# Shaping a minibinder for an Acinetobacter IraD/Gp25-like protein

The starting design is a 94-residue minibinder with no clearly defined place on its target, an IraD/Gp25-like domain-containing protein from Acinetobacter. The structures and binding effects described here may be plausible, but they are computed and have not been measured.

The target sequence, which may be one domain of the protein: MMSCSTGQLLQDEIDSIQQSLTDILSTPLNLRIMRRNYGSRLADLIDQPVNDALIVQLYSAIYTPILRWENRISIEKIAVSNISSGGLMIDLEAVHLLSGQSLNLNIPLKMGAIA

The starting binder: GRTYVAYAFRLGGGSIALVVLPEPYVRVDRRVVAREVARFARALLAPDPEEAMEPLLRAVSRATRAPSLAVELWDRDGEARYSFLLPSGLRRRQ

This is the structural model for those sequences.
């Protein structure tokens, strides 16, 4: 039987990674004075007409900030769905680097109204 | 709307190939795409990787049976230098 405290510590780490990814992807670039490259350009991209070139840009806009700002995981697969000006759903298959454990993360992003 | 899947492959020197496929045509795991990317890795890392982009995309298209897909090459600074989309063709980014 696994230790409840050990299981809770791993789940807390996963929850922290989930929150970090959500914050990275939902924060517009150049918003933070001390971290000018922090965030993503997703909000700007989802306002555009959907086509194959935009889809490539969306995946690029997800992968790059995660690689740059969330180093506890390595992304293996990204799937994006429900793309609209109000948001999108991101499913990630990743490996938690310290434990080697596979993670399946679901990140619903709500981008808010376009001002 | 349709769902897409992206696979990321480290080529060396900080460079990454990002391969994007429509989900209905992705019938094999990441390892099939990785094999095709590995076959072209040296050409993709060369100073002028453009000649390898279309052959890679066509090889991946054959292996996955996807009639449309894209590859982006990323440099060590995290910038996408090249995008190639089937059937649309190559785009350079500077």
């Amino acid at each position: 039987m696994m230790s409840c405290s050990t299981g809770q510590l791993l789940q807390d780490e996963i929850d922290s990674i989930q929150q970090s990814l959500t914050d990275i992807l939902s924060t517009p670039l150049n918003l933070r004075i001390m971290r000018r490259n922090y965030g993503s350009r997703l909000a700007d991209l989802i306002d555009q007409p959907v086509n194959d070139a935009l889809i490539v840009q969306l995946y690029s806009a997800i992968y790059t900030p995660i690689l740059r700002w969330e180093n506890r995981i390595s992304i293996e697969k990204i799937a994006v769905s429900n793309i609209s000006s109000g948001g999108l759903m991101i499913d990630l298959e990743a490996v938690h680097l310290l434990s080697g454990q596979s993670l399946n993360l679901n990140i619903p992003l709500k981008m808010g109204a376009i001002a | 709307g349709r769902t897409y899947v992206a696979y990321a492959f480290r080529l060396g020197g900080g460079s990454i190939a990002l391969v994007v496929l429509p989900e209905p045509y992705v019938r094999v795991d990441r390892r099939v795409v990785a094999r095709e990317v590995a076959r072209f890795a040296r050409a993709l890392l060369a100073p002028d990787p453009e000649e390898a982009m279309e052959p890679l995309l066509r090889a991946v298209s054959r292996a996955t049976r996807a009639p449309s897909l894209a590859v982006e090459l990323w440099d060590r600074d995290g910038e996408a230098r090249y995008s190639f989309l089937l059937p649309s063709g190559l785009r350079r980014r500077q």

Each variant carries a single change and is compared with the parent, the best design up to that point.

## Alanine 6 to arginine

Changing the binder's alanine 6 to arginine makes the modelled interface deteriorate. This swaps a tiny side chain in the first strand for a long, charged one. Neither version settles reliably on the target, so contacts cannot explain the result.

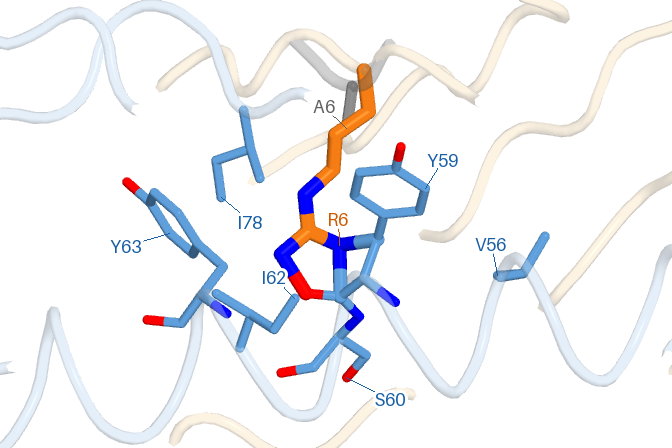
Alanine 6 to arginine near target Tyr59, Tyr63 and Ile78, with the old side chain in gray, the new one in orange and target residues in blue. Only one of the repeated predictions is pictured each time, with dashes for its possible hydrogen bonds; some don't hold up in repeat predictions, and the text doesn't count them.

## Tyrosine 4 to lysine

With tyrosine 4 changed to lysine, also in the first strand, the modelled interface holds about level. The parent's placement is uncertain, whereas Lys4 lies against the target's Asp52 and Ile55, and its backbone hydrogen-bonds to target Tyr59. Lysine's hydrocarbon stem and positive tip could suit these neighbours, but there is no clear gain, and Tyr4 stays.

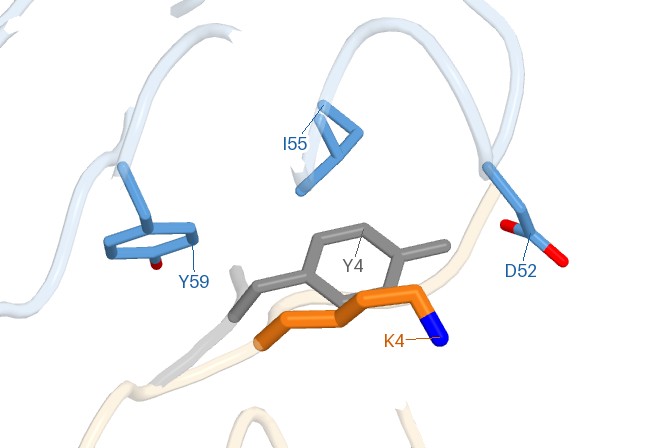
Tyrosine 4 to lysine, with target Asp52, Ile55 and Tyr59.

## Tyrosine 4 to valine

When tyrosine 4 becomes valine, the modelled interface deteriorates. The binder still lacks a dependable position, leaving no contacts to compare. Since tyrosine and lysine fare similarly, this site may need more reach than a short, branched side chain offers.

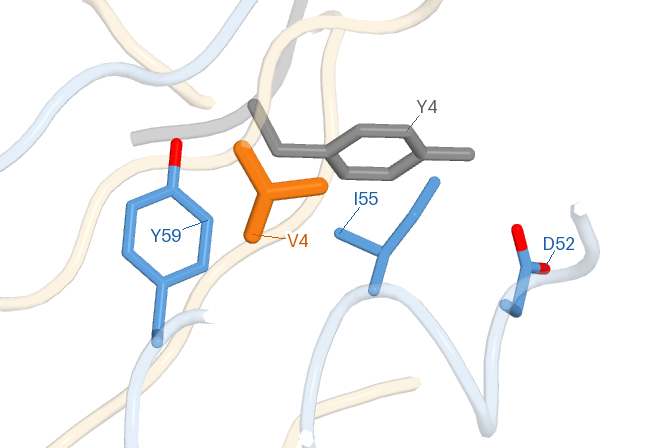
Tyrosine 4 to valine, with target Asp52, Ile55 and Tyr59.

## Isoleucine 16 to proline

Changing isoleucine 16 to proline improves the modelled interface greatly. The binder now takes up a defined position, with Pro16, in its second strand, resting against Tyr63 and Leu67 on a target helix.

Proline is an unusual choice for a strand, because it restricts the backbone and has no amide hydrogen to donate. Its compact ring can, however, sit snugly against an aromatic face. That fit, or a change in local backbone shape, may account for the gain. This variant becomes the parent.

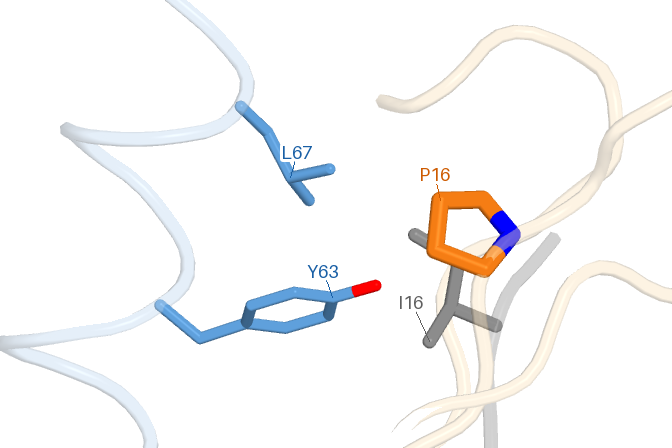
Isoleucine 16 to proline, with target Tyr63 and Leu67.

## Proline 55 to alanine

The modelled interface deteriorates when the binder's proline 55 becomes alanine. The position lies in the second helix, and neither residue keeps a consistent contact with the target. Any effect is presumably indirect, perhaps through the binder's own shape.

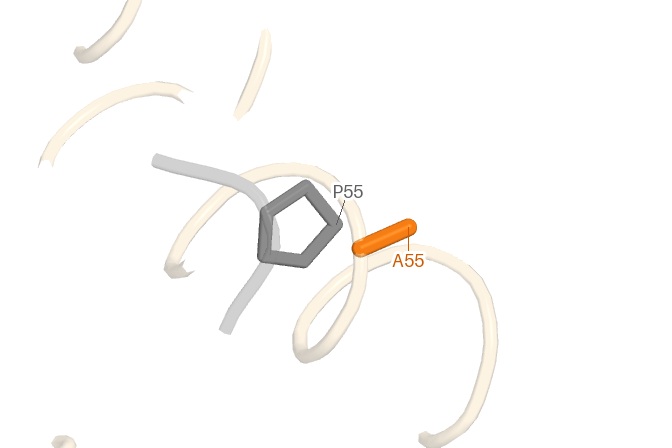
Proline 55 to alanine, with no target residue close enough to be drawn.

## Leucine 18 to lysine

Replacing leucine 18 with lysine causes a large deterioration in the modelled interface. Leu18, in the second strand, nestles against the target's Tyr59 and Tyr63, while the lysine variant has no reliable placement. Covering these rings with leucine is probably much more favorable than burying a charge beside them.

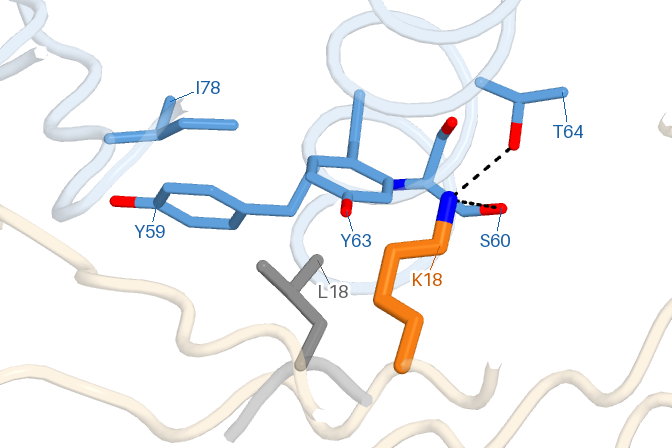
Leucine 18 to lysine, with target residues including Tyr59 and Tyr63.

## Proline 16 to leucine

Turning proline 16 into leucine makes the modelled interface deteriorate sharply. The defined position disappears, along with Pro16's contacts to target Tyr63 and Leu67. Neither isoleucine nor leucine matches proline here, which suggests that its small ring or backbone constraint matters more than hydrophobicity alone.

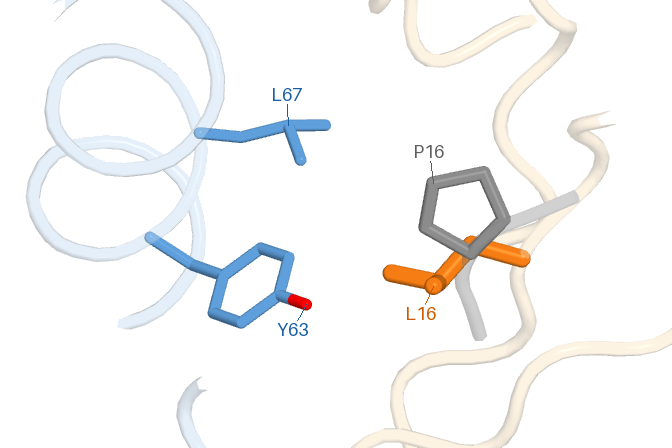
Proline 16 to leucine, with target Tyr63 and Leu67.

## Tyrosine 7 to aspartate

Tyrosine 7 to aspartate brings a steep deterioration in the modelled interface. In the binder's first strand, Tyr7 lies against Lys77 of a target strand. Asp7 only grazes that lysine and the neighbouring Glu76.

An acid might seem a natural partner for lysine, but no salt bridge appears. The likely cost is the loss of a broad ring against the lysine's stem, possibly compounded by repulsion from Glu76.

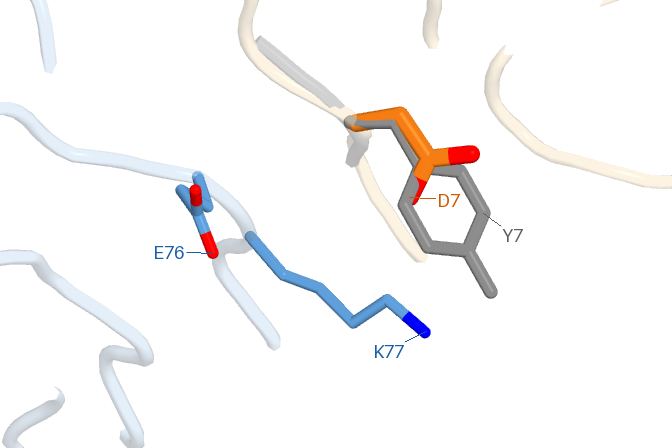
Tyrosine 7 to aspartate, with target Glu76 and Lys77.

## Arginine 10 to lysine

With arginine 10 changed to lysine, the modelled interface deteriorates. Arg10, in the first strand, brushes the target's Tyr63 and Leu67, while Lys10 brushes Ser74 instead. The positive charge is retained, so arginine's shape may matter, though such faint contacts explain little.

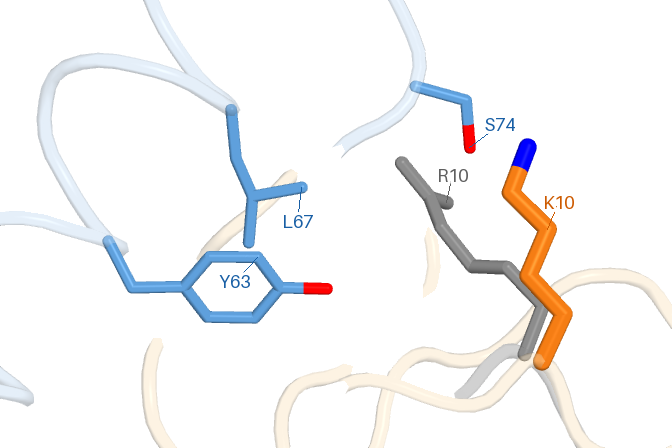
Arginine 10 to lysine, with target Tyr63, Leu67 and Ser74.

## Tyrosine 7 to phenylalanine

The modelled interface improves when tyrosine 7 becomes phenylalanine. Both rings lie against target Lys77, so the contacts do not reveal why removing the hydroxyl helps. Together with the aspartate result, this suggests that the site favors a nonpolar, aromatic surface. The new parent carries both Phe7 and Pro16.

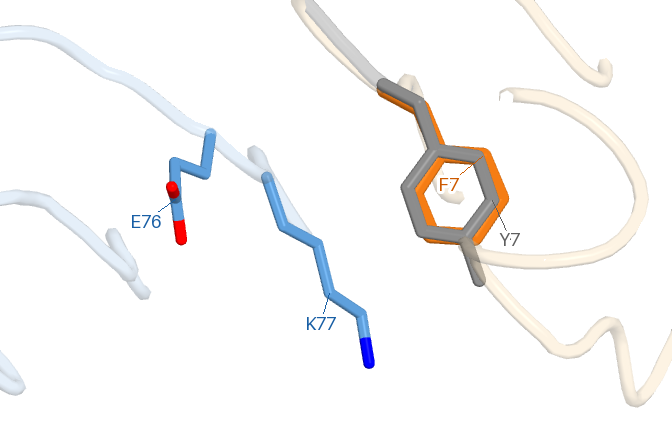
Tyrosine 7 to phenylalanine, with target Glu76 and Lys77.

## Threonine 3 to arginine

Changing threonine 3 to arginine leaves the modelled interface essentially unchanged. Thr3, early in the first strand, lightly touches the target's Ala79, Val80 and Ser81, and Arg3 finds no lasting partner. Those light contacts seem to contribute little. The parent keeps threonine.

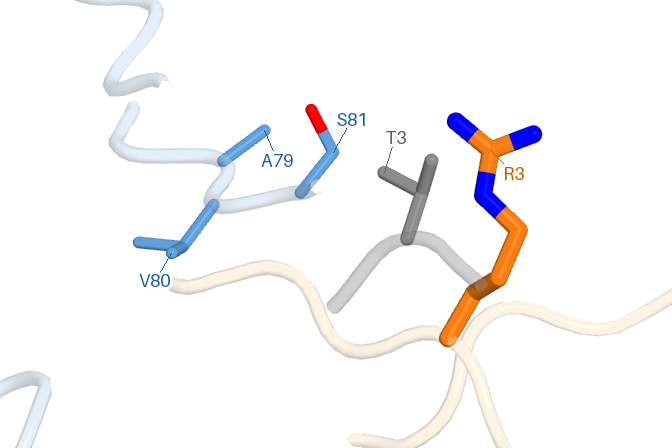
Threonine 3 to arginine, with target Ala79, Val80 and Ser81.

## Glutamate 72 to methionine

Glutamate 72 to methionine makes little difference to the modelled interface. Glu72, in the binder's third strand, leans on target Val56. Met72 keeps that contact and reaches Tyr59, and the binder's Leu85 now meets Val56 too. Methionine suits these hydrophobic neighbours, yet the added contact brings no clear predicted benefit, so Glu72 remains.

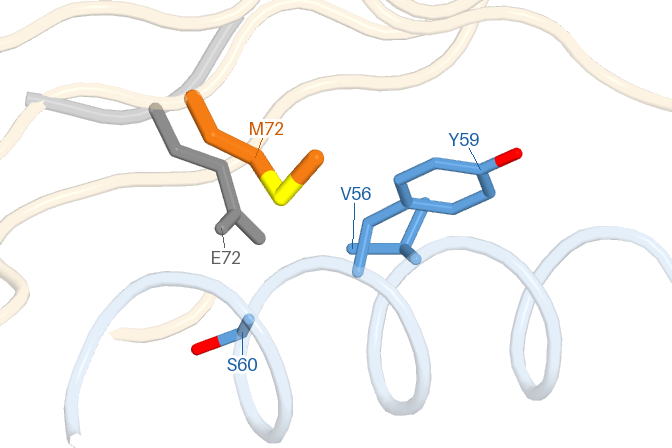
Glutamate 72 to methionine, with target Val56, Tyr59 and Ser60.

## Alanine 8 to isoleucine

When alanine 8 becomes isoleucine, the modelled interface deteriorates severely. Ala8, in the first strand, fits against the target's Tyr63, Ile75 and Glu76, and its backbone hydrogen-bonds to that of Glu76. With isoleucine, the binder's position becomes uncertain. There is probably too little room for a branched side chain where the two strands must come close enough to pair.

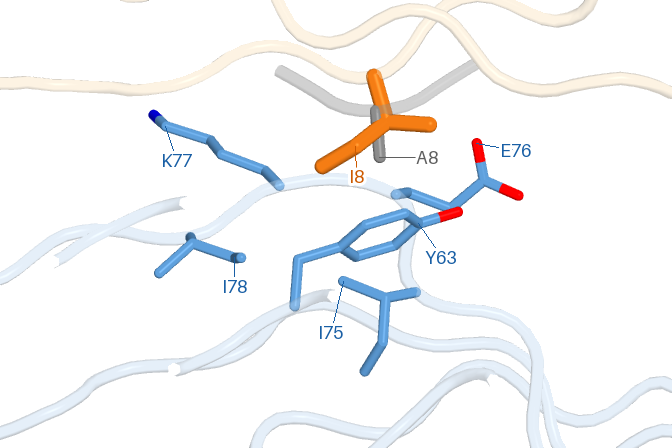
Alanine 8 to isoleucine, with target residues including Tyr63, Ile75 and Glu76.

## Tryptophan 74 to histidine

The modelled interface stays much the same with tryptophan 74 changed to histidine. Trp74, in the third strand, covers Ser60, Tyr63 and Leu67 on the target helix and hydrogen-bonds to Thr64. His74 gives up the Ser60 contact but keeps the rest, and the backbone of the binder's Gly78 gains a hydrogen bond to Thr64. A smaller ring with a polar nitrogen apparently does a similar job. Trp74 stays in the parent.

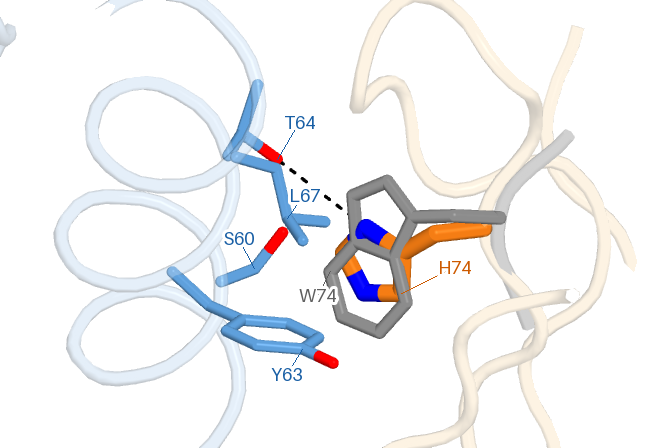
Tryptophan 74 to histidine, with target Ser60, Tyr63, Thr64 and Leu67.

## Phenylalanine 9 to leucine

Changing phenylalanine 9 to leucine produces a large deterioration in the modelled interface. Phe9, in the first strand, only skims target Tyr63, and Leu9 has no persistent target contact. Elsewhere, Arg30 in the binder's first helix loses both its packing against target Glu76 and its hydrogen bond to that residue's backbone. Phe9 may therefore matter mainly by holding other parts of the binder in place.

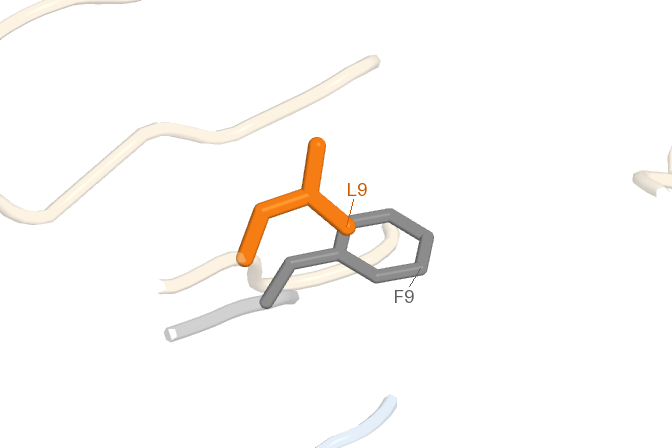
Phenylalanine 9 to leucine, with no target residue close enough to be drawn.

## Tryptophan 74 to arginine

With tryptophan 74 changed to arginine, the modelled interface deteriorates greatly. Arg74 still meets target Tyr63 and hydrogen-bonds to Thr64, and it adds hydrogen bonds to Ser60's side chain and backbone. However, the Leu67 contact is gone, and the binder's Glu72 no longer rests on target Val56. Tryptophan and histidine both present a ring to Tyr63 and Leu67, and extra hydrogen bonds from a flexible, charged side chain seem a poor substitute.

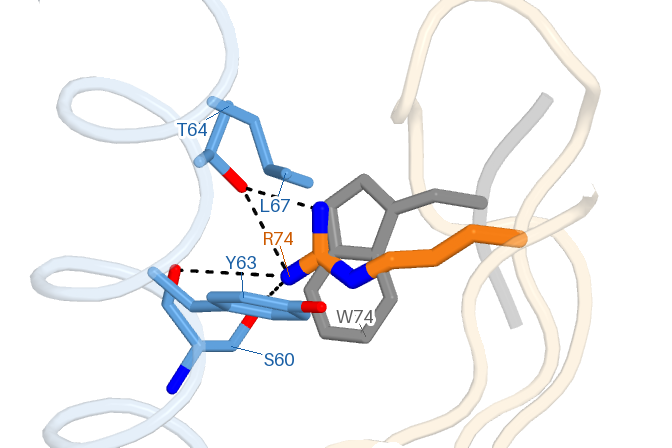
Tryptophan 74 to arginine, with target Ser60, Tyr63, Thr64 and Leu67.

## The resulting design

The best design combines isoleucine 16 to proline with tyrosine 7 to phenylalanine. Its modelled interface is greatly improved over the start and is predicted with confidence.

Its sequence: GRTYVAFAFRLGGGSPALVVLPEPYVRVDRRVVAREVARFARALLAPDPEEAMEPLLRAVSRATRAPSLAVELWDRDGEARYSFLLPSGLRRRQ

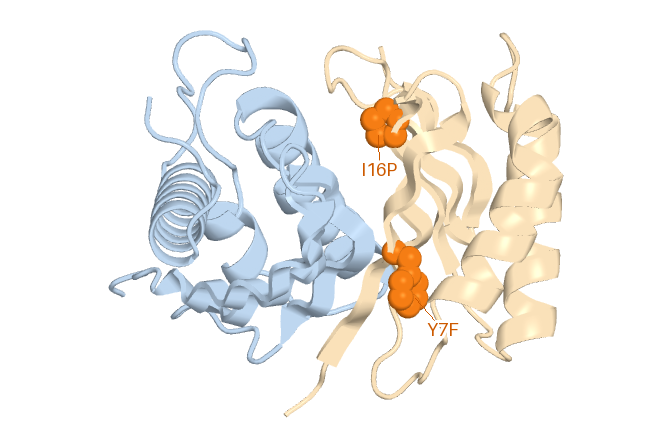
The final complex, with the target in pale blue, the binder in pale orange and the changed side chains, Phe7 and Pro16, as orange spheres.

## What this target wants from a binder

The predictions favor a binder that pairs with a target strand while covering the adjacent helix. The backbones of binder Tyr4, Ala6 and Ala8 hydrogen-bond to those of target Val80, Ile78 and Glu76, respectively. Along this strand, the models prefer a long side chain at position 4, small ones at 6 and 8, and phenylalanine at 7, against target Lys77.

On the helix, target Tyr59, Tyr63 and Leu67 call for close, largely nonpolar packing. That means proline at binder position 16, leucine at 18, and a hydrogen-bonding ring, tryptophan or histidine, at 74. Binder Val20, Pro22, Ala70 and Glu72 extend the coverage around target Ile55 and Val56. Polar links complete the interface: binder Arg30 to the backbone of target Glu76, Ser68 to target Asp52, and Glu79 to target Arg68. Of these supporting positions, only 72 has been varied.

The predictions argue against bulk at position 8, a positive charge at 18 or 74, an acid at 7, and isoleucine or leucine at 16. They also favor keeping the binder's Phe9, Arg10 and Pro55, even though these make little or no direct contact with the target.